Design review: a minibinder for the bacterial redox-sensing repressor Rex

The starting design is a 64-residue, three-helix minibinder that meets the transcriptional repressor Rex mainly along its first helix. Structures and outcomes alike are computed, so every statement about binding is a prediction from a modeled interface.

Target sequence: MTQKNGPVEKVIPDIVIHRLPVYLRALDLMARQGKRITSSQELGERLGISSAQIRKDLSHFGEFGKQGTGYDVEYLRDQLRRILKVDRVWPMAVVGAGDLGHALANYKGFANRGFQVVAVFDADPAKIGQRIGGLVIESMDVLTERIAELGIRIGIIAVPAEAAQDVANRLIEGGVRAILNYAPITLSVPEGVRVEYIDPVLALQSMTYYLEPNEVETVVGS

Starting design: SSLKELLFEEYLKDFKEILSHVLFRRMGAGNPKEIHKIIREIVEVLREEFEEAVRSGKFIEFMQ

Structure prediction before any mutation:
Amino acid sequence: MTQKNGPVEKVIPDIVIHRLPVYLRALDLMARQGKRITSSQELGERLGISSAQIRKDLSHFGEFGKQGTGYDVEYLRDQLRRILKVDRVWPMAVVGAGDLGHALANYKGFANRGFQVVAVFDADPAKIGQRIGGLVIESMDVLTERIAELGIRIGIIAVPAEAAQDVANRLIEGGVRAILNYAPITLSVPEGVRVEYIDPVLALQSMTYYLEPNEVETVVGS
Amino acid sequence: SSLKELLFEEYLKDFKEILSHVLFRRMGAGNPKEIHKIIREIVEVLREEFEEAVRSGKFIEFMQ
């Protein structure tokens, strides 16, 4: 039998999925500016990619244009939000209540994009019980339990590299399946867990080299 | 402003919010002028990278 443990889904290339958020933000901006109709040609010209690529990307998910009239901007935006599943709010946990953890827990841009930090954890007894935004910092001892209790599927790792793998393991044990990793280390995770690696420190460190010109040899352009 | 510039300005707003919070915690509230100068210099580097991405046809990759 073509027995299914669930429907067989199309495999959509990751690069297509990674382009969709850019399309979504573009359409959201266009909608806020009052633009009602666009086309794959206009989007392609404005975003610097071919209209064929935009049509191919969107074709994985259905037919969104009206014949001869292009795309309704608000409709396509709302369809992309549904496709990316950001037409709902995903609860997130932040692990690590240092400077980055504080910034992420207070960051206002998550709520408008389908995400909300609902829990913050740290190992430092001096931090546990303190407030961060509207949240109280919780102990790592209850991390896995709280992840499961709150239905948290997304974890943000903002701990030092040496602690990151243990944190990831505990998040996954509680039910996390998507990790945003700010620690400068590659994580070992089981199948079905997706990790996005963000290294803002690496980017900042290369930039701060240029902030003190009179104390070091002038940077030679290459 | 072009759509690419508007998208980049939105990215910069998000980046500056997080960066500002980190810098103020690290350097203290007594250094706001110095913190803003640092942010401006970093933003200028990011703008140069944005402009190169546009010239090279790599805007989508830059925004990913």

Near the start of helix 1, binder Leu3 and Leu7 rest on a patch around Rex Ala26 and Leu29. Further along, binder Asp14, Glu17 and Ile18 gather at Rex Tyr107, while binder Arg25 and Arg26 form salt bridges with Rex Asp99. Helix 2 touches Rex Met207, and helix 3 lies against Rex Val22 and Leu47. All changes below are in the binder.

Trial 1, p.Leu3Ile + p.Leu6Ile + p.Arg26Ser, is predicted to weaken binding sharply. Leu3 had nestled among Rex Ala26, Leu29, Met30, Arg46 and Leu47, Leu6 had grazed Rex Leu29 and Gln33, and Arg26 had paired with Rex Asp99. The variant has no reliable placement on Rex. The lost charge pair could be responsible, as could the isoleucines, whose branching suits a helix less well.

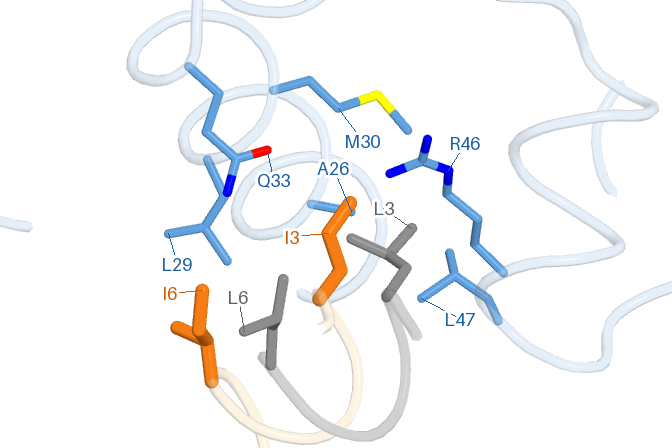
The changes p.Leu3Ile and p.Leu6Ile near Rex Ala26, Leu29, Met30 and Gln33, with old side chains gray, new ones orange and Rex residues blue. Each close-up shows one of several predicted models, with close polar atoms joined by dashes; the text counts only contacts that most of the models share.

In trial 2, p.Leu3Met + p.Val22Glu + p.Met63Lys is also predicted to weaken binding greatly, leaving the docking uncertain. Besides altering position 3, it puts charges at two nonpolar contacts: binder Val22 against Rex Asp99 and Leu100, and Met63 against Rex Val22. Glutamate beside Asp99 may be repelled, though its effect is not isolated.

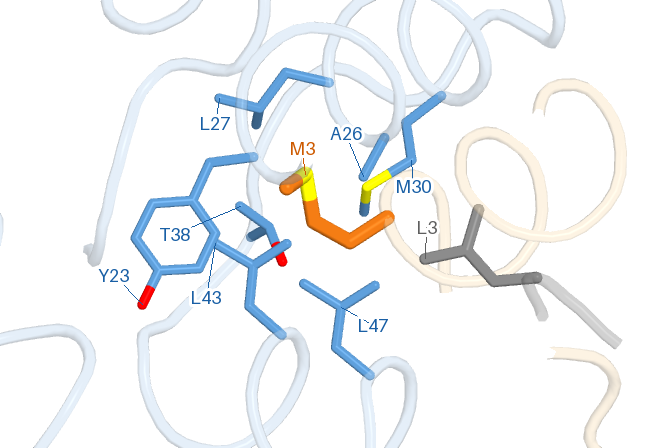
The change p.Leu3Met, overlaid on the earlier design's pose, near Rex Ala26, Met30 and Leu47.

Trial 3 makes p.His21Asn + p.Val22Asp, which is predicted to weaken binding severely. His21 had lain against Rex His102, Ala103 and Asn106, and no dependable new contacts emerge. An acid at position 22, next to Rex Asp99, is again a plausible cause.

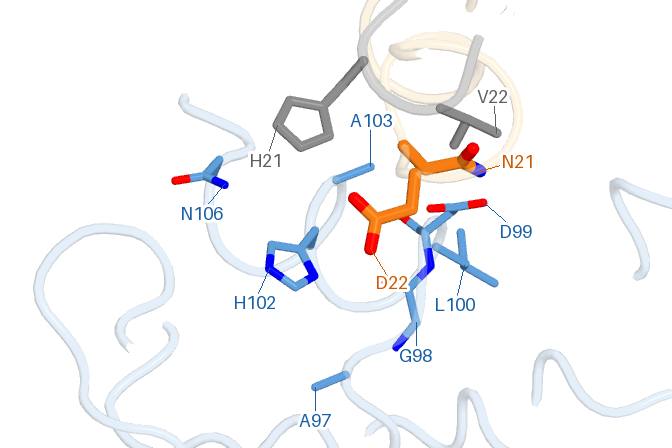
The changes p.His21Asn and p.Val22Asp, superimposed on the earlier pose, near Rex Asp99, Leu100, His102 and Asn106.

With p.Arg25His in trial 4, predicted binding is essentially unchanged. Arginine's salt bridge to Rex Asp99 gives way to hydrogen bonds from histidine to Rex Asp99 and His102, apparently an even exchange. Elsewhere, binder Ile42 and Ile60 lose touch with Rex Leu204 and Val22, respectively. The starting design stays in place.

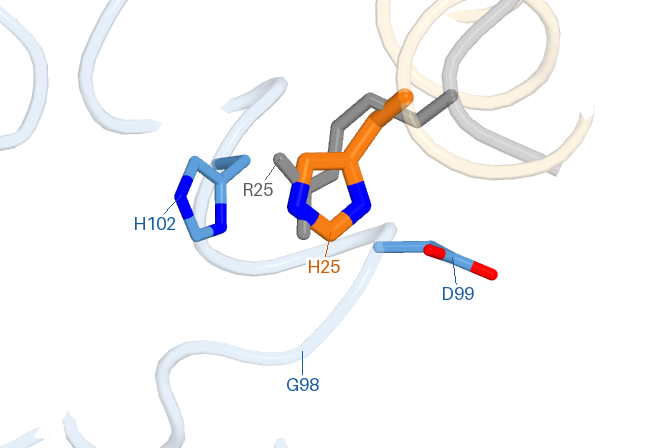
The change p.Arg25His beside Rex Gly98, Asp99 and His102.

Trial 5, p.Leu3Phe, is predicted to strengthen binding. The ring keeps leucine's contacts with Rex Ala26, Leu29, Met30 and Arg46 but gives up Leu47. Binder Leu6 now settles against Rex Leu29, while Glu10 loses its salt bridge to Rex Arg25. A broader nonpolar face probably covers this patch better. The variant becomes the best design so far.

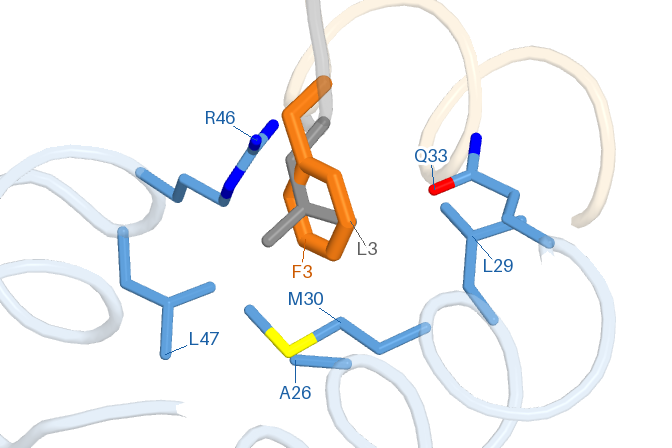
The change p.Leu3Phe among Rex Ala26, Leu29, Met30, Arg46 and Leu47.

In trial 6, p.Glu17Met + p.His21Ile + p.Gly57His is predicted to weaken binding markedly against that design. Glu17 had leaned on Rex Tyr107 and hydrogen-bonded to the backbone of Rex Lys108, a bond methionine's side chain cannot replace. His21 had touched Rex Ala103, and the loop residue Gly57 had brushed Rex Gly48. With no trustworthy pose, the causes cannot be separated.

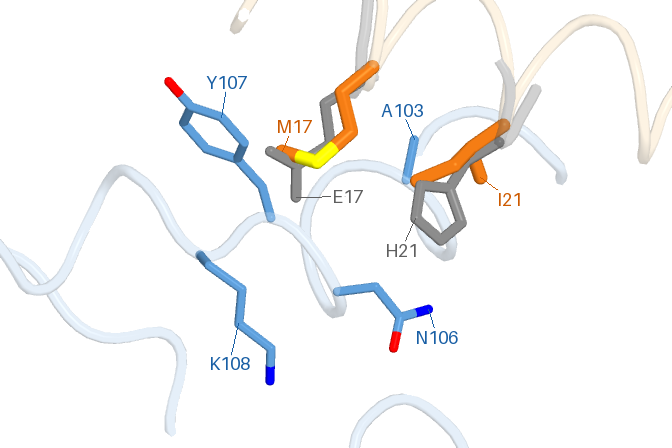
The changes p.His21Ile and p.Glu17Met near Rex Ala103, Asn106, Tyr107 and Lys108.

The change in trial 7, p.Leu7Tyr, is predicted to weaken binding. Tyrosine keeps Rex Arg25 and Ala26 but trades Leu29 for Val22. Binder Leu6 also loses Rex Leu29, and Met63 loses Rex Val22, suggesting that the larger ring disturbs its neighbors. Leu7 stays.

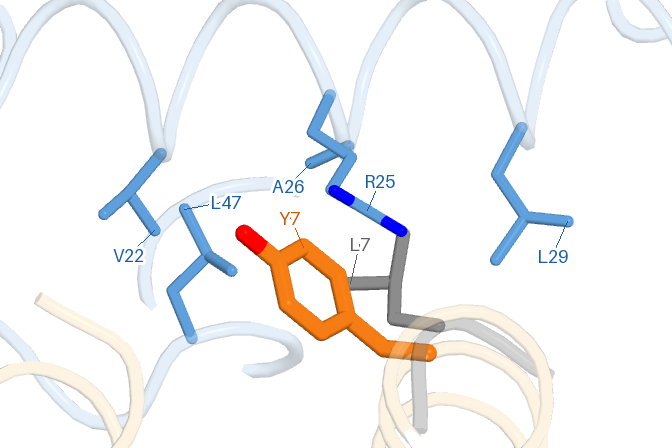
The change p.Leu7Tyr near Rex Val22, Arg25, Ala26 and Leu29.

Trial 8 combines p.Tyr11Lys + p.Arg25His and is predicted to weaken binding drastically. Binder Arg25 had engaged Rex Asp99 and His102, and the variant finds no convincing position. Since His25 alone was neutral in the starting design, suspicion falls on Lys11. Tyr11 has no steady contact with Rex, so it may instead support the binder's fold.

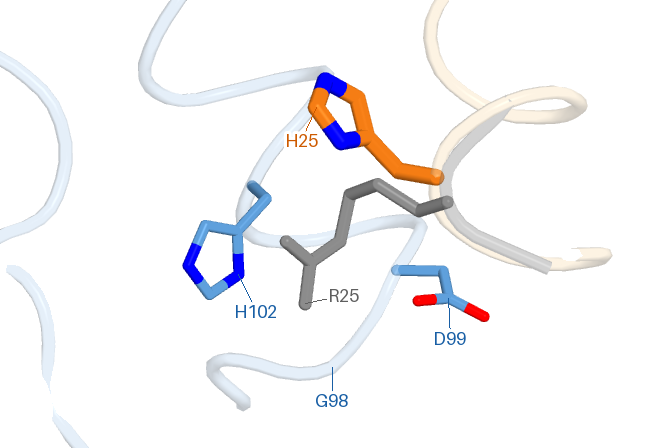
The change p.Arg25His, placed on the earlier design's pose, beside Rex Asp99 and His102.

For trial 9, p.His21Asp + p.Arg25His + p.Lys37Arg is predicted to strengthen binding. Asp21 keeps the contact with Rex Ala103 and adds a hydrogen bond to Rex His102. His25 touches Rex Asp99 and His102, hydrogen-bonding to Asp99 in place of the salt bridge. Position 37, in helix 2, makes no lasting contact before or after. The short carboxylate at 21 may suit this polar surface, but it is never tested alone. All three changes carry forward.

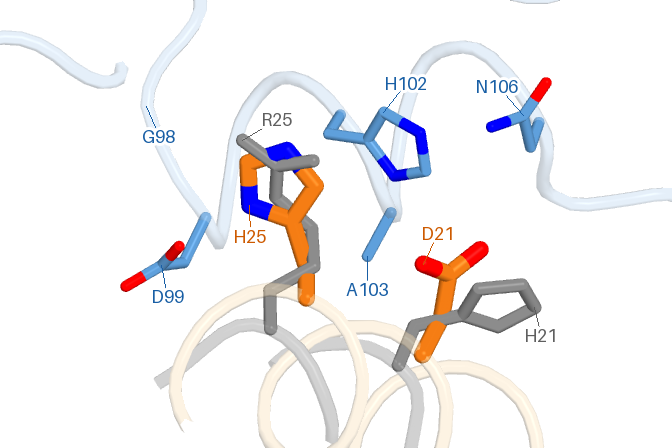
The changes p.Arg25His and p.His21Asp near Rex Asp99, His102, Ala103 and Asn106.

Trial 10, p.Asp14Gly, is predicted to weaken binding relative to the new best design so far. Asp14 had formed salt bridges with Rex Arg25 and Arg113 and a hydrogen bond with Rex Tyr107. Glycine only skims Tyr107. Losing these polar links likely explains the result, and glycine may also loosen the helix.

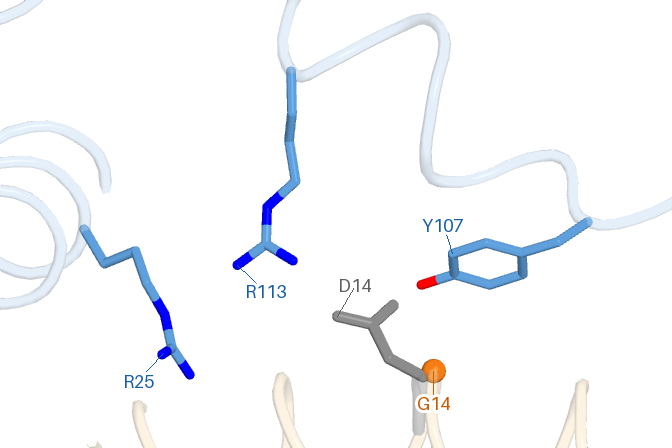
The change p.Asp14Gly near Rex Arg25, Tyr107 and Arg113.

In trial 11, p.Phe3Trp + p.Glu10Trp + p.Glu17Tyr is predicted to weaken binding substantially, and no credible complex results. Tryptophan may be too large for the Phe3 site. The other rings replace acids that had bonded to Rex Arg32 and the Lys108 backbone, so any of the three could contribute.

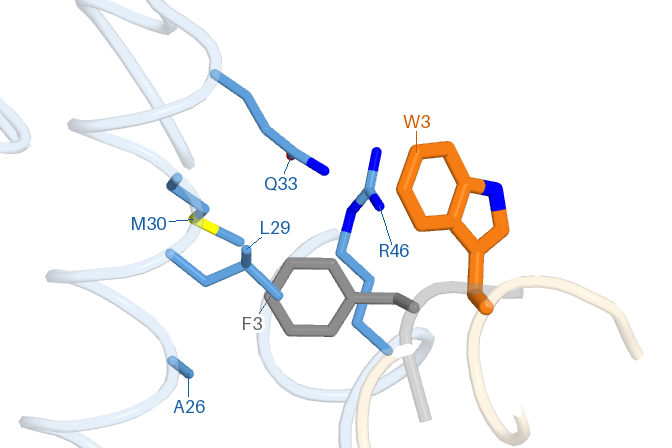
The change p.Phe3Trp, overlaid on the earlier pose, near Rex Ala26, Leu29, Met30 and Arg46.

Trial 12, p.Lys4Phe + p.Ile18Met, is predicted to weaken binding by a wide margin. Lys4 had hydrogen-bonded to the backbone of Rex Glu45 and Arg46, which a phenyl ring cannot do, and Ile18 had rested on Rex Tyr107. The new arrangement is too uncertain to show which matters more.

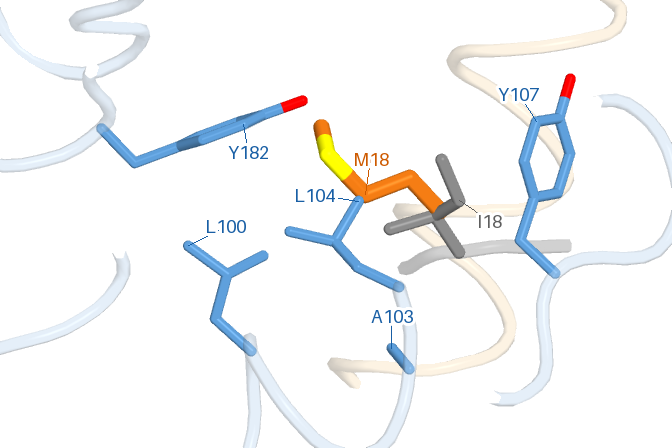
The change p.Ile18Met, set on the earlier design's pose, near Rex Ala103, Leu104 and Tyr107.

The pair in trial 13, p.Phe3Val + p.Asp14Tyr, is predicted to weaken binding steeply, again without a settled pose. Valine offers less surface to the patch at Rex Leu29, and tyrosine cannot keep the salt bridges to Rex Arg25 and Arg113. Both losses fit the earlier single changes at these positions.

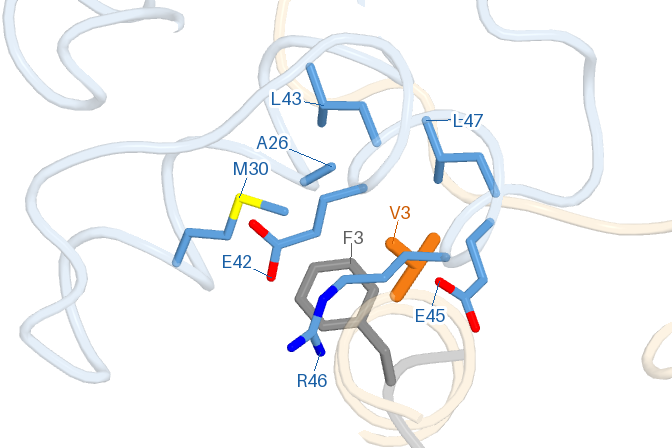
The change p.Phe3Val, superimposed on the earlier pose, near Rex Ala26, Met30, Arg46 and Leu47.

Trial 14 makes p.Ile42Ser + p.Ile60Val, which is predicted to strengthen binding. In helix 2, Ile42 no longer had a steady partner, and serine only grazes Rex Met207. In helix 3, Val60 keeps Rex Arg19, Val22 and Ile49 and adds Leu47. The smaller residue may seat more snugly, though these modest differences do not fully explain the gain. Both changes are kept.

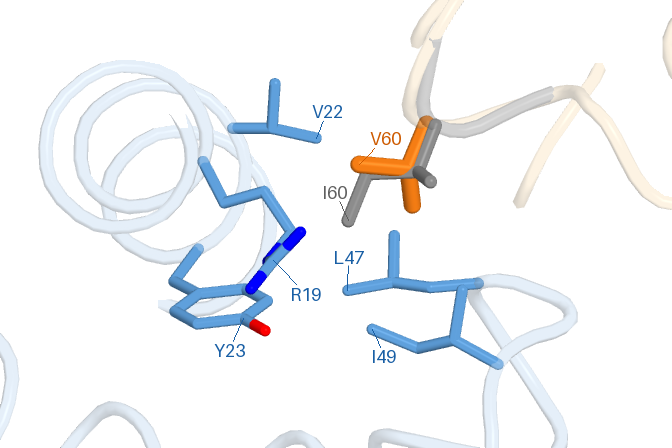
The change p.Ile60Val among Rex Arg19, Val22, Leu47 and Ile49.

Building on that design, trial 15, p.Val22Ala + p.Gln64Met, is predicted to strengthen binding further. Binder Ala22 stays against Rex Asp99 and swaps Leu100 for Met207. At the binder's tail, Gln64 had touched only Rex His18, whereas Met64 also reaches Ile15 and Arg19. The binder shifts, Asp21 gains a hydrogen bond to the Rex Ala103 backbone, and binder Val45 loses Rex Met207. Less bulk at 22 and more nonpolar contact at 64 may both help, and both carry forward.

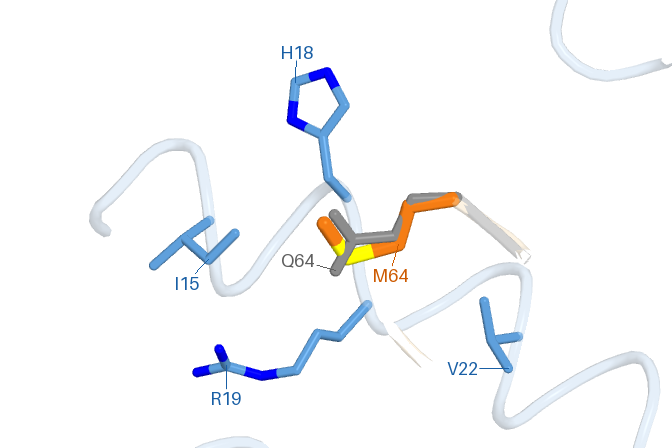
The change p.Gln64Met near Rex Ile15, His18, Arg19 and Val22.

The trial 15 design is the best overall, with a confidently modeled interface and far stronger predicted binding than the start.

Final design: SSFKELLFEEYLKDFKEILSDALFHRMGAGNPKEIHRIIRESVEVLREEFEEAVRSGKFVEFMM

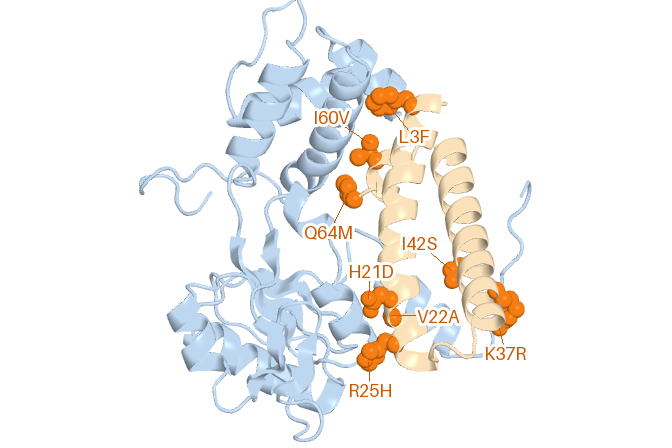
The whole final complex, with Rex pale blue, the binder pale orange and side chains that differ from the start as orange spheres.

The predictions favor a binder whose first helix spans a nonpolar patch and a polar surface on Rex. The patch around Rex Ala26, Leu29 and Met30 prefers phenylalanine over leucine at binder position 3, and leucine over tyrosine at 7. On the polar side, binder Asp14 is worth keeping for Rex Tyr107 and Arg113. These three preferences rest on single changes.

With less certainty, the predictions favor aspartate at 21 for Rex His102 and Asn106, a small uncharged residue at 22, and hydrogen-bond donors such as His25 and Arg26 facing Rex Asp99. At the binder's far end, they favor nonpolar Val60, Met63 and Met64 against the surface around Rex His18, Arg19 and Val22. They argue against acids at 22, lysine in place of Tyr11, and replacing the polar Lys4, Glu10 or Glu17 with hydrophobic residues, although each of those cautions comes from combined changes.